Q: The target is the Activator of Hsp90 ATPase homologue 1/2-like C-terminal domain-containing protein from the Microgenomates group.
Target sequence: MRQTYLINSPISKVWKALVDPKQIDAWGGGPSKMSDEVGFKFTLWGSQIFGKNLLVSKHKKLVQEWWSGKDRWDEPSTTTFSLSEENGKTKLELVHENVPEKNAKDINSGWKDFYLGPLKQLLEQK
Starting minibinder, the first parent sequence: QPPSEDPAYRQILRLFKSAARRHGLDVGEVEREARRLWKESEGDPAEFFYLMRAFMRRYRRRLAQ

Computed backbone of the complex, before any changes:
């Protein structure tokens, strides 16, 4: 699945909202463990979502292995966050691959309601 | 400790209240159900988040009928 967000915030702040656990907790992804290091094993919402960082290109791209703690997936899914500047704003593209078909609709709406929507909202308030 | 004082409860509940507003749901009903589901989760944030997601799906389905 693919989603695109245009966020009225600098790339550095959008990046920090993806990799800094204090920022993640602030937009609602907590309790969280996260870092900007390749191989780091992360958790979101206690451990409802967990995985590891596969590729970390500061301010440009984050690739993660993703698991749902309550689903019994045969293999991990893969998330790719790509950042670029567009007209003074940050364009964030999400690609989420290898999600089991039975979970795809719920996961897609969850990105909007519980992850990237709240992330955008946090960064645009002030 | 009481649910209102647990940081995980507060963070997750705030997220679901915001989602409720976006979908035109009764925020008060979400808050009341969250207190029950936190007790059912025995203070486990992963279970709480899971139960809250399940509740929101049922609630949205109910109003769509």
């Amino acid at each position: 699945m693919r989603q695109t967000y245009l966020i009225n915030s600098p790339i550095s702040k959008v990046w920090k909202a993806l990799v800094d656990p204090k920022q993640i907790d602030a937009w609602g992804g907590g309790p969280s463990k996260m870092s900007d290091e390749v191989g780091f094993k992360f958790t979101l919402w206690g451990s409802q979502i967990f995985g590891k960082n596969l590729l970390v290109s500061k301010h440009k791209k984050l690739v993660q292995e993703w698991w749902s703690g309550k689903d019994r997936w045969d293999e991990p899914s893969t998330t790719t966050f790509s950042l670029s500047e567009e007209n003074g704003k940050t364009k964030l593209e999400l690609v989420h691959e290898n999600v089991p078909e039975k979970n795809a609709k719920d996961i897609n709406s969850g990105w909007k309601d519980f992850y990237l929507g709240p992330l955008k909202q946090l960064l645009e308030q002030k | 400790q009481p649910p209102s004082e647990d940081p995980a409860y507060r963070q997750i509940l705030r997220l679901f209240k915001s989602a409720a507003r976006r979908h035109g749901l009764d925020v008060g009903e979400v808050e009341r159900e969250a207190r029950r589901l936190w007790k059912e989760s025995e203070g486990d944030p992963a279970e709480f988040f899971y139960l809250m997601r399940a509740f929101m799906r049922r609630y949205r389905r109910r109003l769509a009928q």
Every structure and every outcome discussed here is computed, not measured. The first variant is F16W/Y50F. In the binder's helix 1, F16 packs on the target's F114; in helix 3, Y50 packs on the target's K70. What happens?

A: Computed binding goes down sharply, and the parent sequence stays. No reliable complex is predicted, so there are no new contacts to read. Both changes keep an aromatic ring, so loss of aromaticity can't be the reason; the contacts leave this result unexplained.

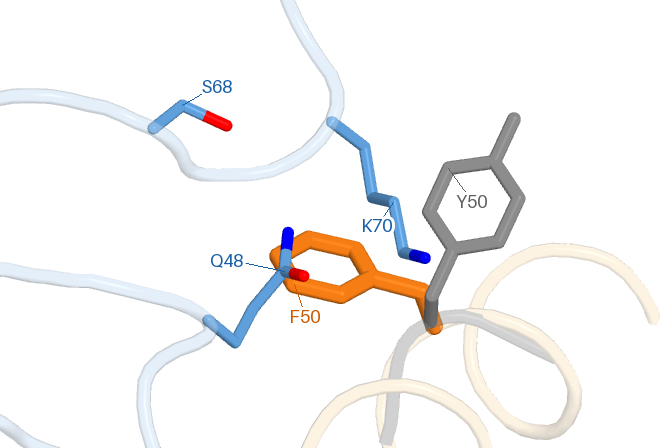
Y50F, laid onto the parent's pose, near the target's Q48, S68 and K70, with the old side chain gray, the new one orange and the target blue. Here and below, any dashes link polar atoms that lie close in one sampled model; only those that persist from model to model count as bonds in the text.

Q: Next is A46T/R53Q, both in helix 3. A46 packs on the target's S47 and Q48. R53 packs on F114 and reaches D106 with a salt bridge and a hydrogen bond to its backbone. How does the variant fare?

A: Badly: computed binding goes down by a large margin, with no dependable placement of the binder. The parent is kept. Glutamine is polar but uncharged, so it can't replace arginine's salt bridge to D106, a likely part of the loss. A46T came along, so the blame can't be assigned.

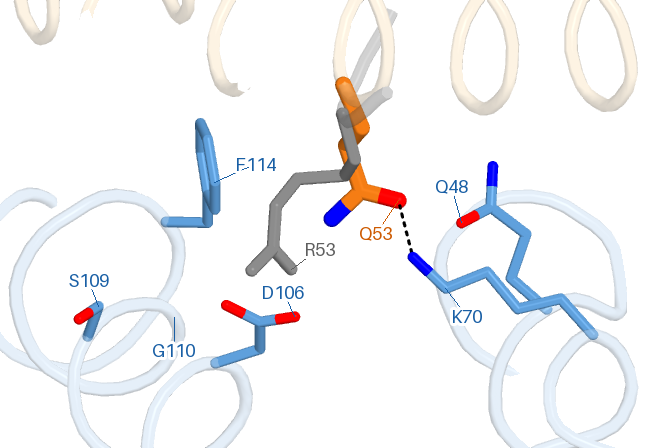
R53Q near the target's Q48, K70, D106, S109, G110 and F114.

Q: Then R14M/F49R. R14, in helix 1, only grazes the target's D25 and A26. F49, in helix 3, packs on W45, Q48 and F114. What do the predictions say?

A: Again computed binding goes down steeply and the pose is lost, so neither change is carried forward. F49R probably matters more, since it puts a charge where an aromatic ring met W45 and F114, while R14 had little contact to lose. That remains an inference, because the two were tried together.

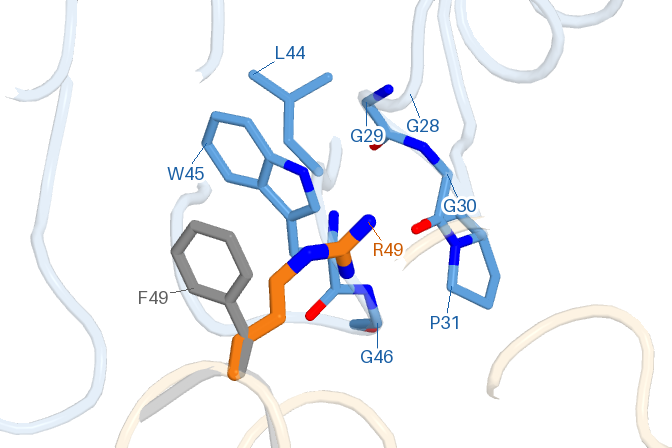
F49R, laid onto the parent's pose, near the target's G28, G29, G30, P31, L44, W45 and G46.

Q: What about F16H/P45K? F16 packs on the target's F114, and P45, at the start of helix 3, packs on P31.

A: The parent survives this one too: computed binding goes down heavily, without a trustworthy complex. Both changes swap a nonpolar side chain for a more polar one beside a nonpolar target residue, which may be why. Which of them does the damage is unknown.

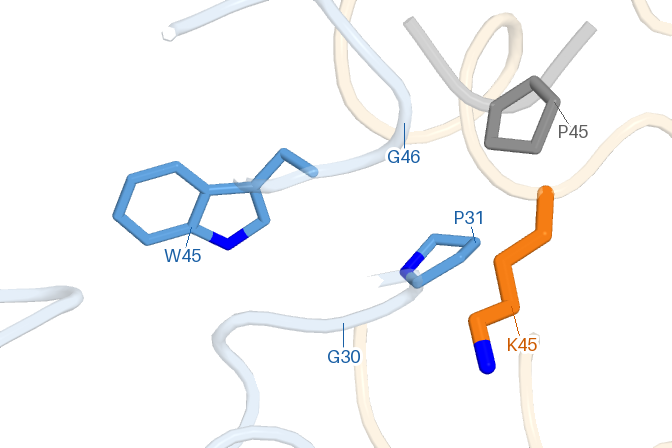
P45K near the target's G30, P31, W45 and G46.

Q: Now E47D/M56L, both in helix 3. E47 forms a salt bridge with the target's K70, while M56 has no steady contact with the target. Which way does it go?

A: Computed binding goes up, and both changes enter the parent sequence. D47 keeps the salt bridge to K70, as expected from another acid. L56 now packs on F114, and that added nonpolar contact may account for the gain, although R53 loses its salt bridge with D106. The two changes aren't separated.

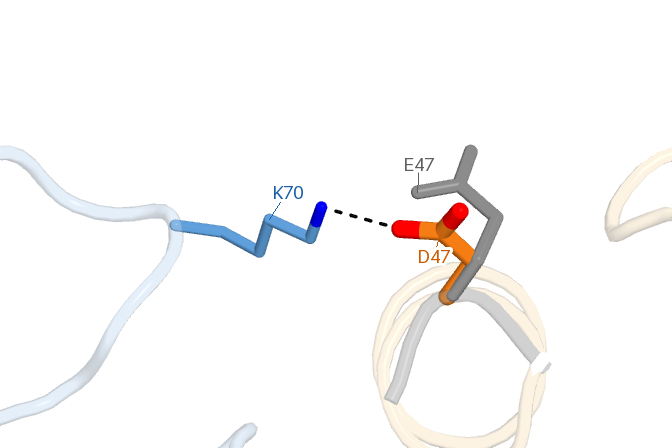
E47D near the target's K70.

Q: From that parent, take H23Y/R57K. H23, in helix 1, packs on the target's D113 and hydrogen-bonds to it. R57, in helix 3, packs on D106 and forms a salt bridge with it.

A: Computed binding holds about level, so the parent stays as it is. Y23 keeps both the packing and the hydrogen bond to D113, and K57 keeps its packing and salt bridge with D106. Like replaces like in the contacts, which fits the flat result; the only loss is A19's packing on D113.

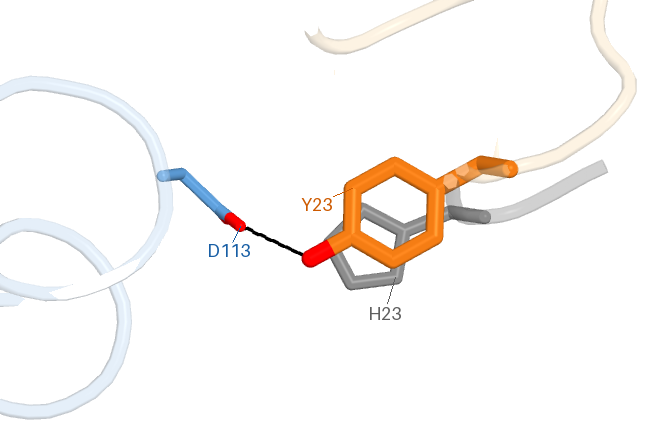
H23Y near the target's D113.

Q: R57K returns, this time with S18R. S18, in helix 1, only brushes the target's Q121, and R57 still pairs with D106. Does the new partner matter?

A: Computed binding goes up, and S18R/R57K joins the parent sequence. R18 hydrogen-bonds to Q121 and to the backbone of D113 and G117, and packs on G117 and P118. K57 holds its salt bridge with D106, and A19 gains packing on F114. As R57K was in the level variant before, S18R is the likelier source of the gain: a longer, polar side chain reaches more of the target.

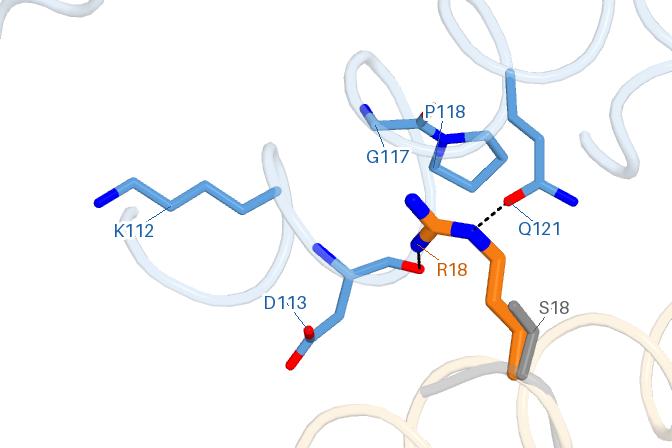
S18R near the target's K112, D113, G117, P118 and Q121.

Q: On the updated parent comes A19V/R53L. A19 packs on the target's D113 and F114. R53 now forms a salt bridge with D71 and packs on F114.

A: Here computed binding goes down, and the parent is retained. V19 keeps both of A19's contacts. L53 still packs on F114 but, being uncharged, has no salt bridge to offer D71, a plausible cause. There are losses further off as well: Q11's hydrogen bond to the backbone of G30 and R18's to that of D113, while I12 trades W45 for P31.

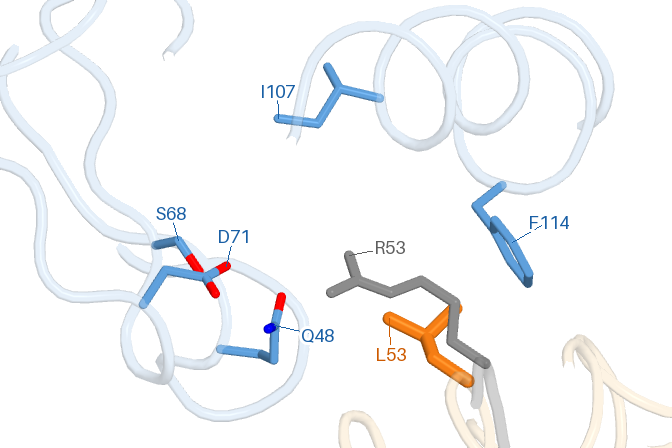
R53L near the target's Q48, S68, D71, I107 and F114.

Q: Consider R22Y/P45L. R22, in helix 1, forms a salt bridge with the target's D113, and P45 packs on P31.

A: Computed binding goes down greatly, no firm complex is predicted, and the parent is unchanged. Tyrosine lacks the positive charge that R22 sets against D113, which may explain part of the fall. P45L keeps a nonpolar side chain, but its share can't be told apart.

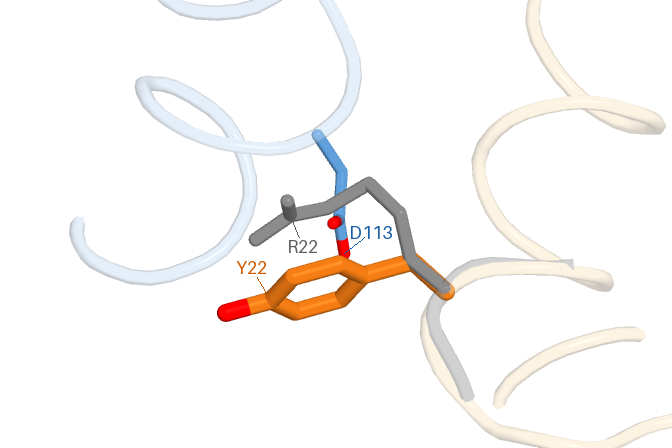
R22Y, laid onto the parent's pose, near the target's D113.

Q: Then F16A/A19M, which shrinks one helix 1 side chain and enlarges another. F16 packs on the target's F114, and A19 on D113 and F114.

A: The fall in computed binding is large, the pose can't be trusted, and the parent remains. Size is the likely issue: alanine gives up most of what F16 offered F114, and methionine is bulkier than the alanine it replaces. The pair doesn't show which matters more.

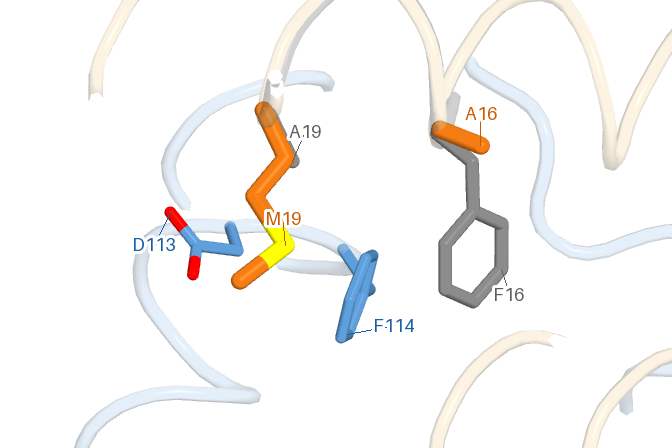
A19M and F16A, laid onto the parent's pose, near the target's D113 and F114.

Q: How about R18M/A46N? R18 hydrogen-bonds to the target's Q121 and to the backbone of D113 and G117, and packs on G117 and P118. A46 packs on S47 and Q48.

A: Computed binding goes down far, with no settled pose, and the parent stands. Methionine can't make R18's side-chain hydrogen bonds, a probable cost. A46N is a second suspect, since it puts a larger, polar side chain where a small one sat.

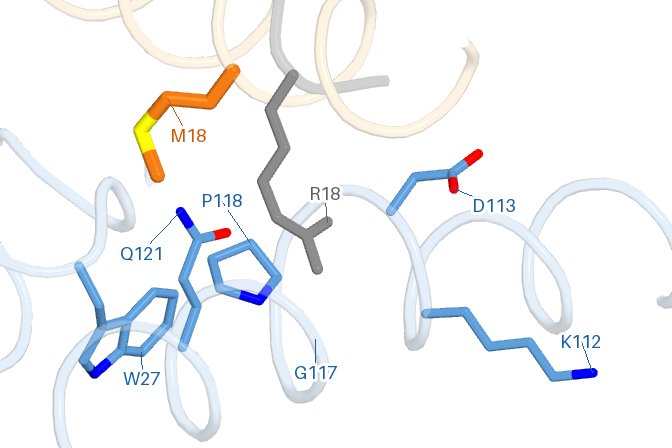
R18M near the target's W27, K112, D113, G117, P118 and Q121.

Q: L15Q/F49V touches both helices. L15, in helix 1, packs on the target's G28, W45, F114 and P118; F49, in helix 3, packs on W45, Q48 and F114.

A: A steep drop in computed binding follows, the complex is no longer predicted reliably, and neither change is kept. Glutamine brings polarity to a largely nonpolar patch, and valine is smaller and not aromatic. Either could contribute.

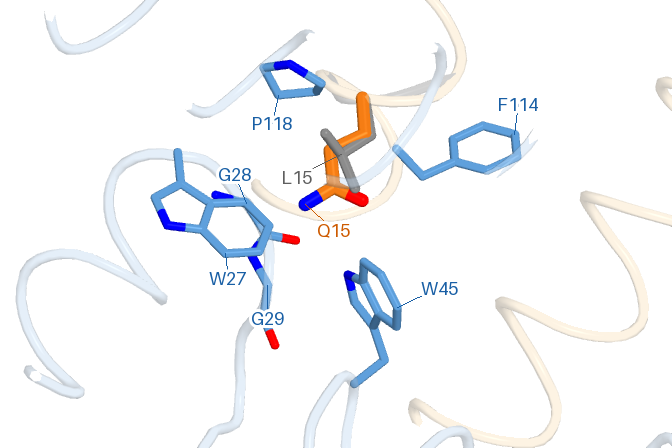
L15Q, laid onto the parent's pose, near the target's W27, G28, G29, W45, F114 and P118.

Q: R18Y/F49I revisits two positions, with R18 and F49 making the same contacts as before. What comes of it?

A: Computed binding again goes down strongly, leaving no usable pose, and the parent holds. Isoleucine is nonpolar but lacks F49's aromatic ring, and tyrosine lacks R18's charge. Those are reasonable suspects, not separated causes.

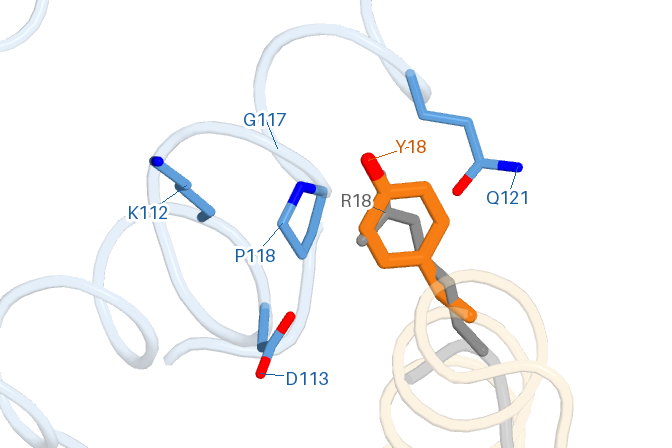
R18Y near the target's K112, D113, G117, P118 and Q121.

Q: P45V/F49W makes milder swaps in helix 3. P45 packs on the target's P31, and F49 on W45, Q48 and F114.

A: Computed binding goes down, though the pose survives; the parent is kept. V45 still packs on P31 and adds G46, and W49 keeps all three of F49's contacts, so the changed positions don't explain the result. Elsewhere, R18 loses packing on G117, A46 on S47, and R53 swaps its salt bridge with D71 for a hydrogen bond to the backbone of D106.

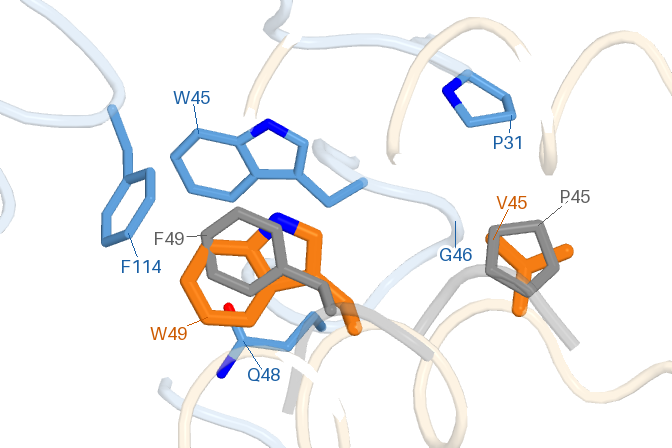
F49W and P45V near the target's P31, W45, G46, Q48 and F114.

Q: F16A comes back with R18S. F16 packs on the target's F114, and R18 makes its hydrogen bonds to Q121, D113 and G117 and packs on G117 and P118.

A: Down goes computed binding, though with a confident pose, and the parent stays. A16 barely meets F114 and S18 barely meets Q121, as their small side chains would suggest. L15 also loses W45, A19 loses F114, and R53 trades its D71 salt bridge for a hydrogen bond to the backbone of D106. Y50 gains packing on Q48.

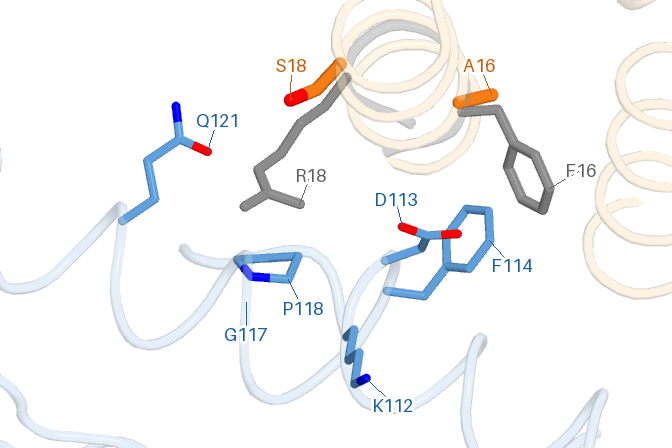
R18S and F16A near the target's K112, D113, F114, G117, P118 and Q121.

Q: A8D/Q11R sits near the start of helix 1. A8 packs on the target's P31; Q11 packs on G30 and hydrogen-bonds to its backbone.

A: Computed binding goes up, and both changes join the parent sequence. D8 still packs on P31. R11 leaves G30 and packs on D25, where its positive charge faces a negative one, a likely help. The effect of A8D alone is unknown.

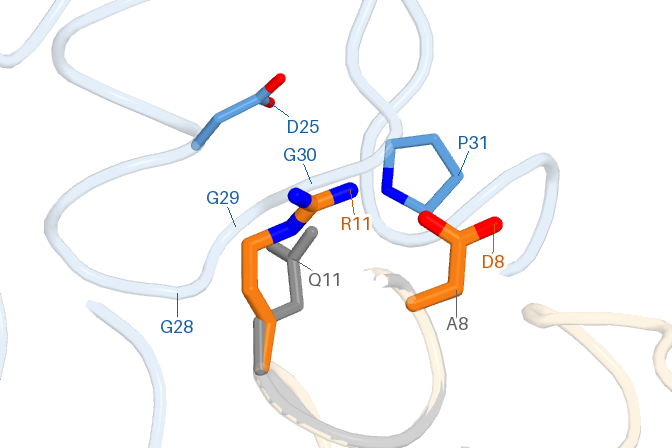
Q11R and A8D near the target's D25, G28, G29, G30 and P31.

Q: With those in place, try F16L/R53N. F16 packs on the target's F114, and R53 forms a salt bridge with D71.

A: Computed binding goes down drastically, the pose is lost, and the parent is unaltered. Leucine is nonpolar but not aromatic, and asparagine has no charge for D71. Both losses are plausible contributors.

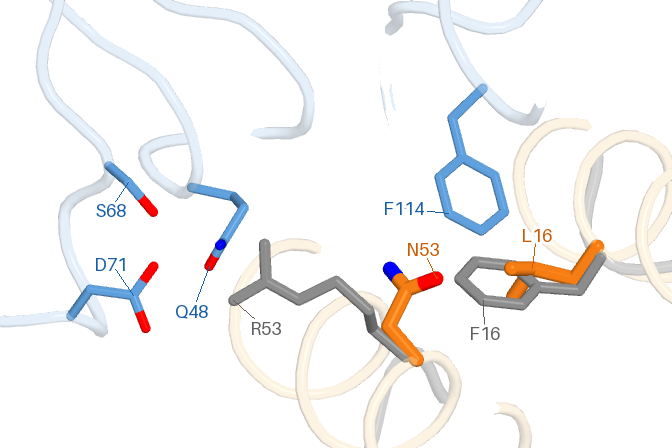
R53N and F16L, laid onto the parent's pose, near the target's Q48, S68, D71 and F114.

Q: And D8A/Y50E? D8 packs on the target's P31, and Y50 packs on K70.

A: Computed binding goes down severely, without a credible complex, so the parent stays. D8A only restores the starting residue, which served in earlier parents, so Y50E is the stronger suspect. A glutamate might be expected to suit K70, yet it also removes the aromatic ring; the contacts don't settle it.

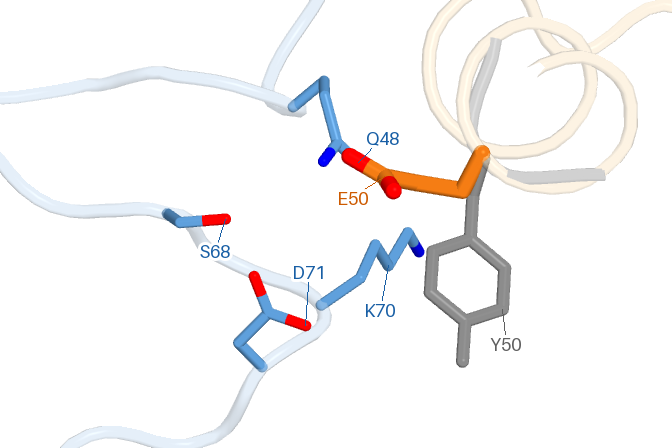
Y50E, laid onto the parent's pose, near the target's Q48, S68, K70 and D71.

Q: Which sequence is best overall?

A: The last parent, which carries A8D, Q11R, S18R, E47D, M56L and R57K. Its computed binding is far above that of the start.
Final sequence: QPPSEDPDYRRILRLFKRAARRHGLDVGEVEREARRLWKESEGDPADFFYLMRAFLKRYRRRLAQ

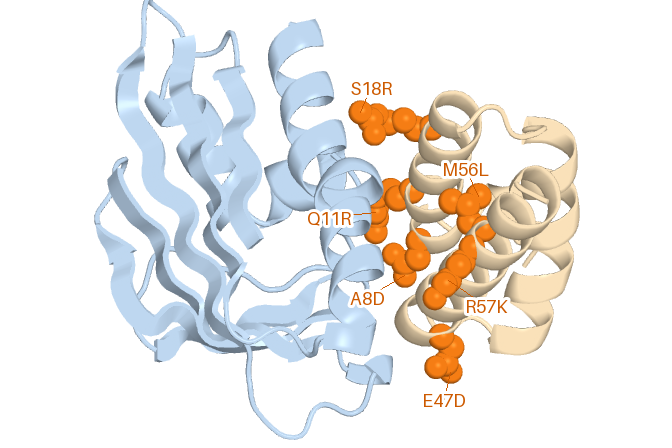
The whole final complex, with the target pale blue, the binder pale orange and the side chains that differ from the start as orange spheres.

Q: So what does this target want from a binder?

A: The predictions favor a nonpolar core ringed by charge. At the core, L15, F16 and F49 meet the target's W45 and F114. Every replacement tried at these positions accompanies a drop, even F16W and F49W, so the safest course is to leave them alone, and above all to avoid polar or shrunken side chains there. P45 and A46 also look best unchanged, though their variants always had partners.

Around the core, the target's acids favor positive side chains: R22 at D113, R53 at D71 and K57 at D106. At position 57 lysine serves as well as arginine in the contacts, but no uncharged replacement for R53 holds up. R18 earns its place through hydrogen bonds and packing near D113, P118 and Q121; M, Y and S there all come with losses. R11 beside D25 looks helpful. On the other side, an acid at 47 suits K70, and Y50 is best kept, since both F and E accompany large drops. Position 23 tolerates H or Y.

Most changes were tried in pairs, so these are leanings, not isolated effects.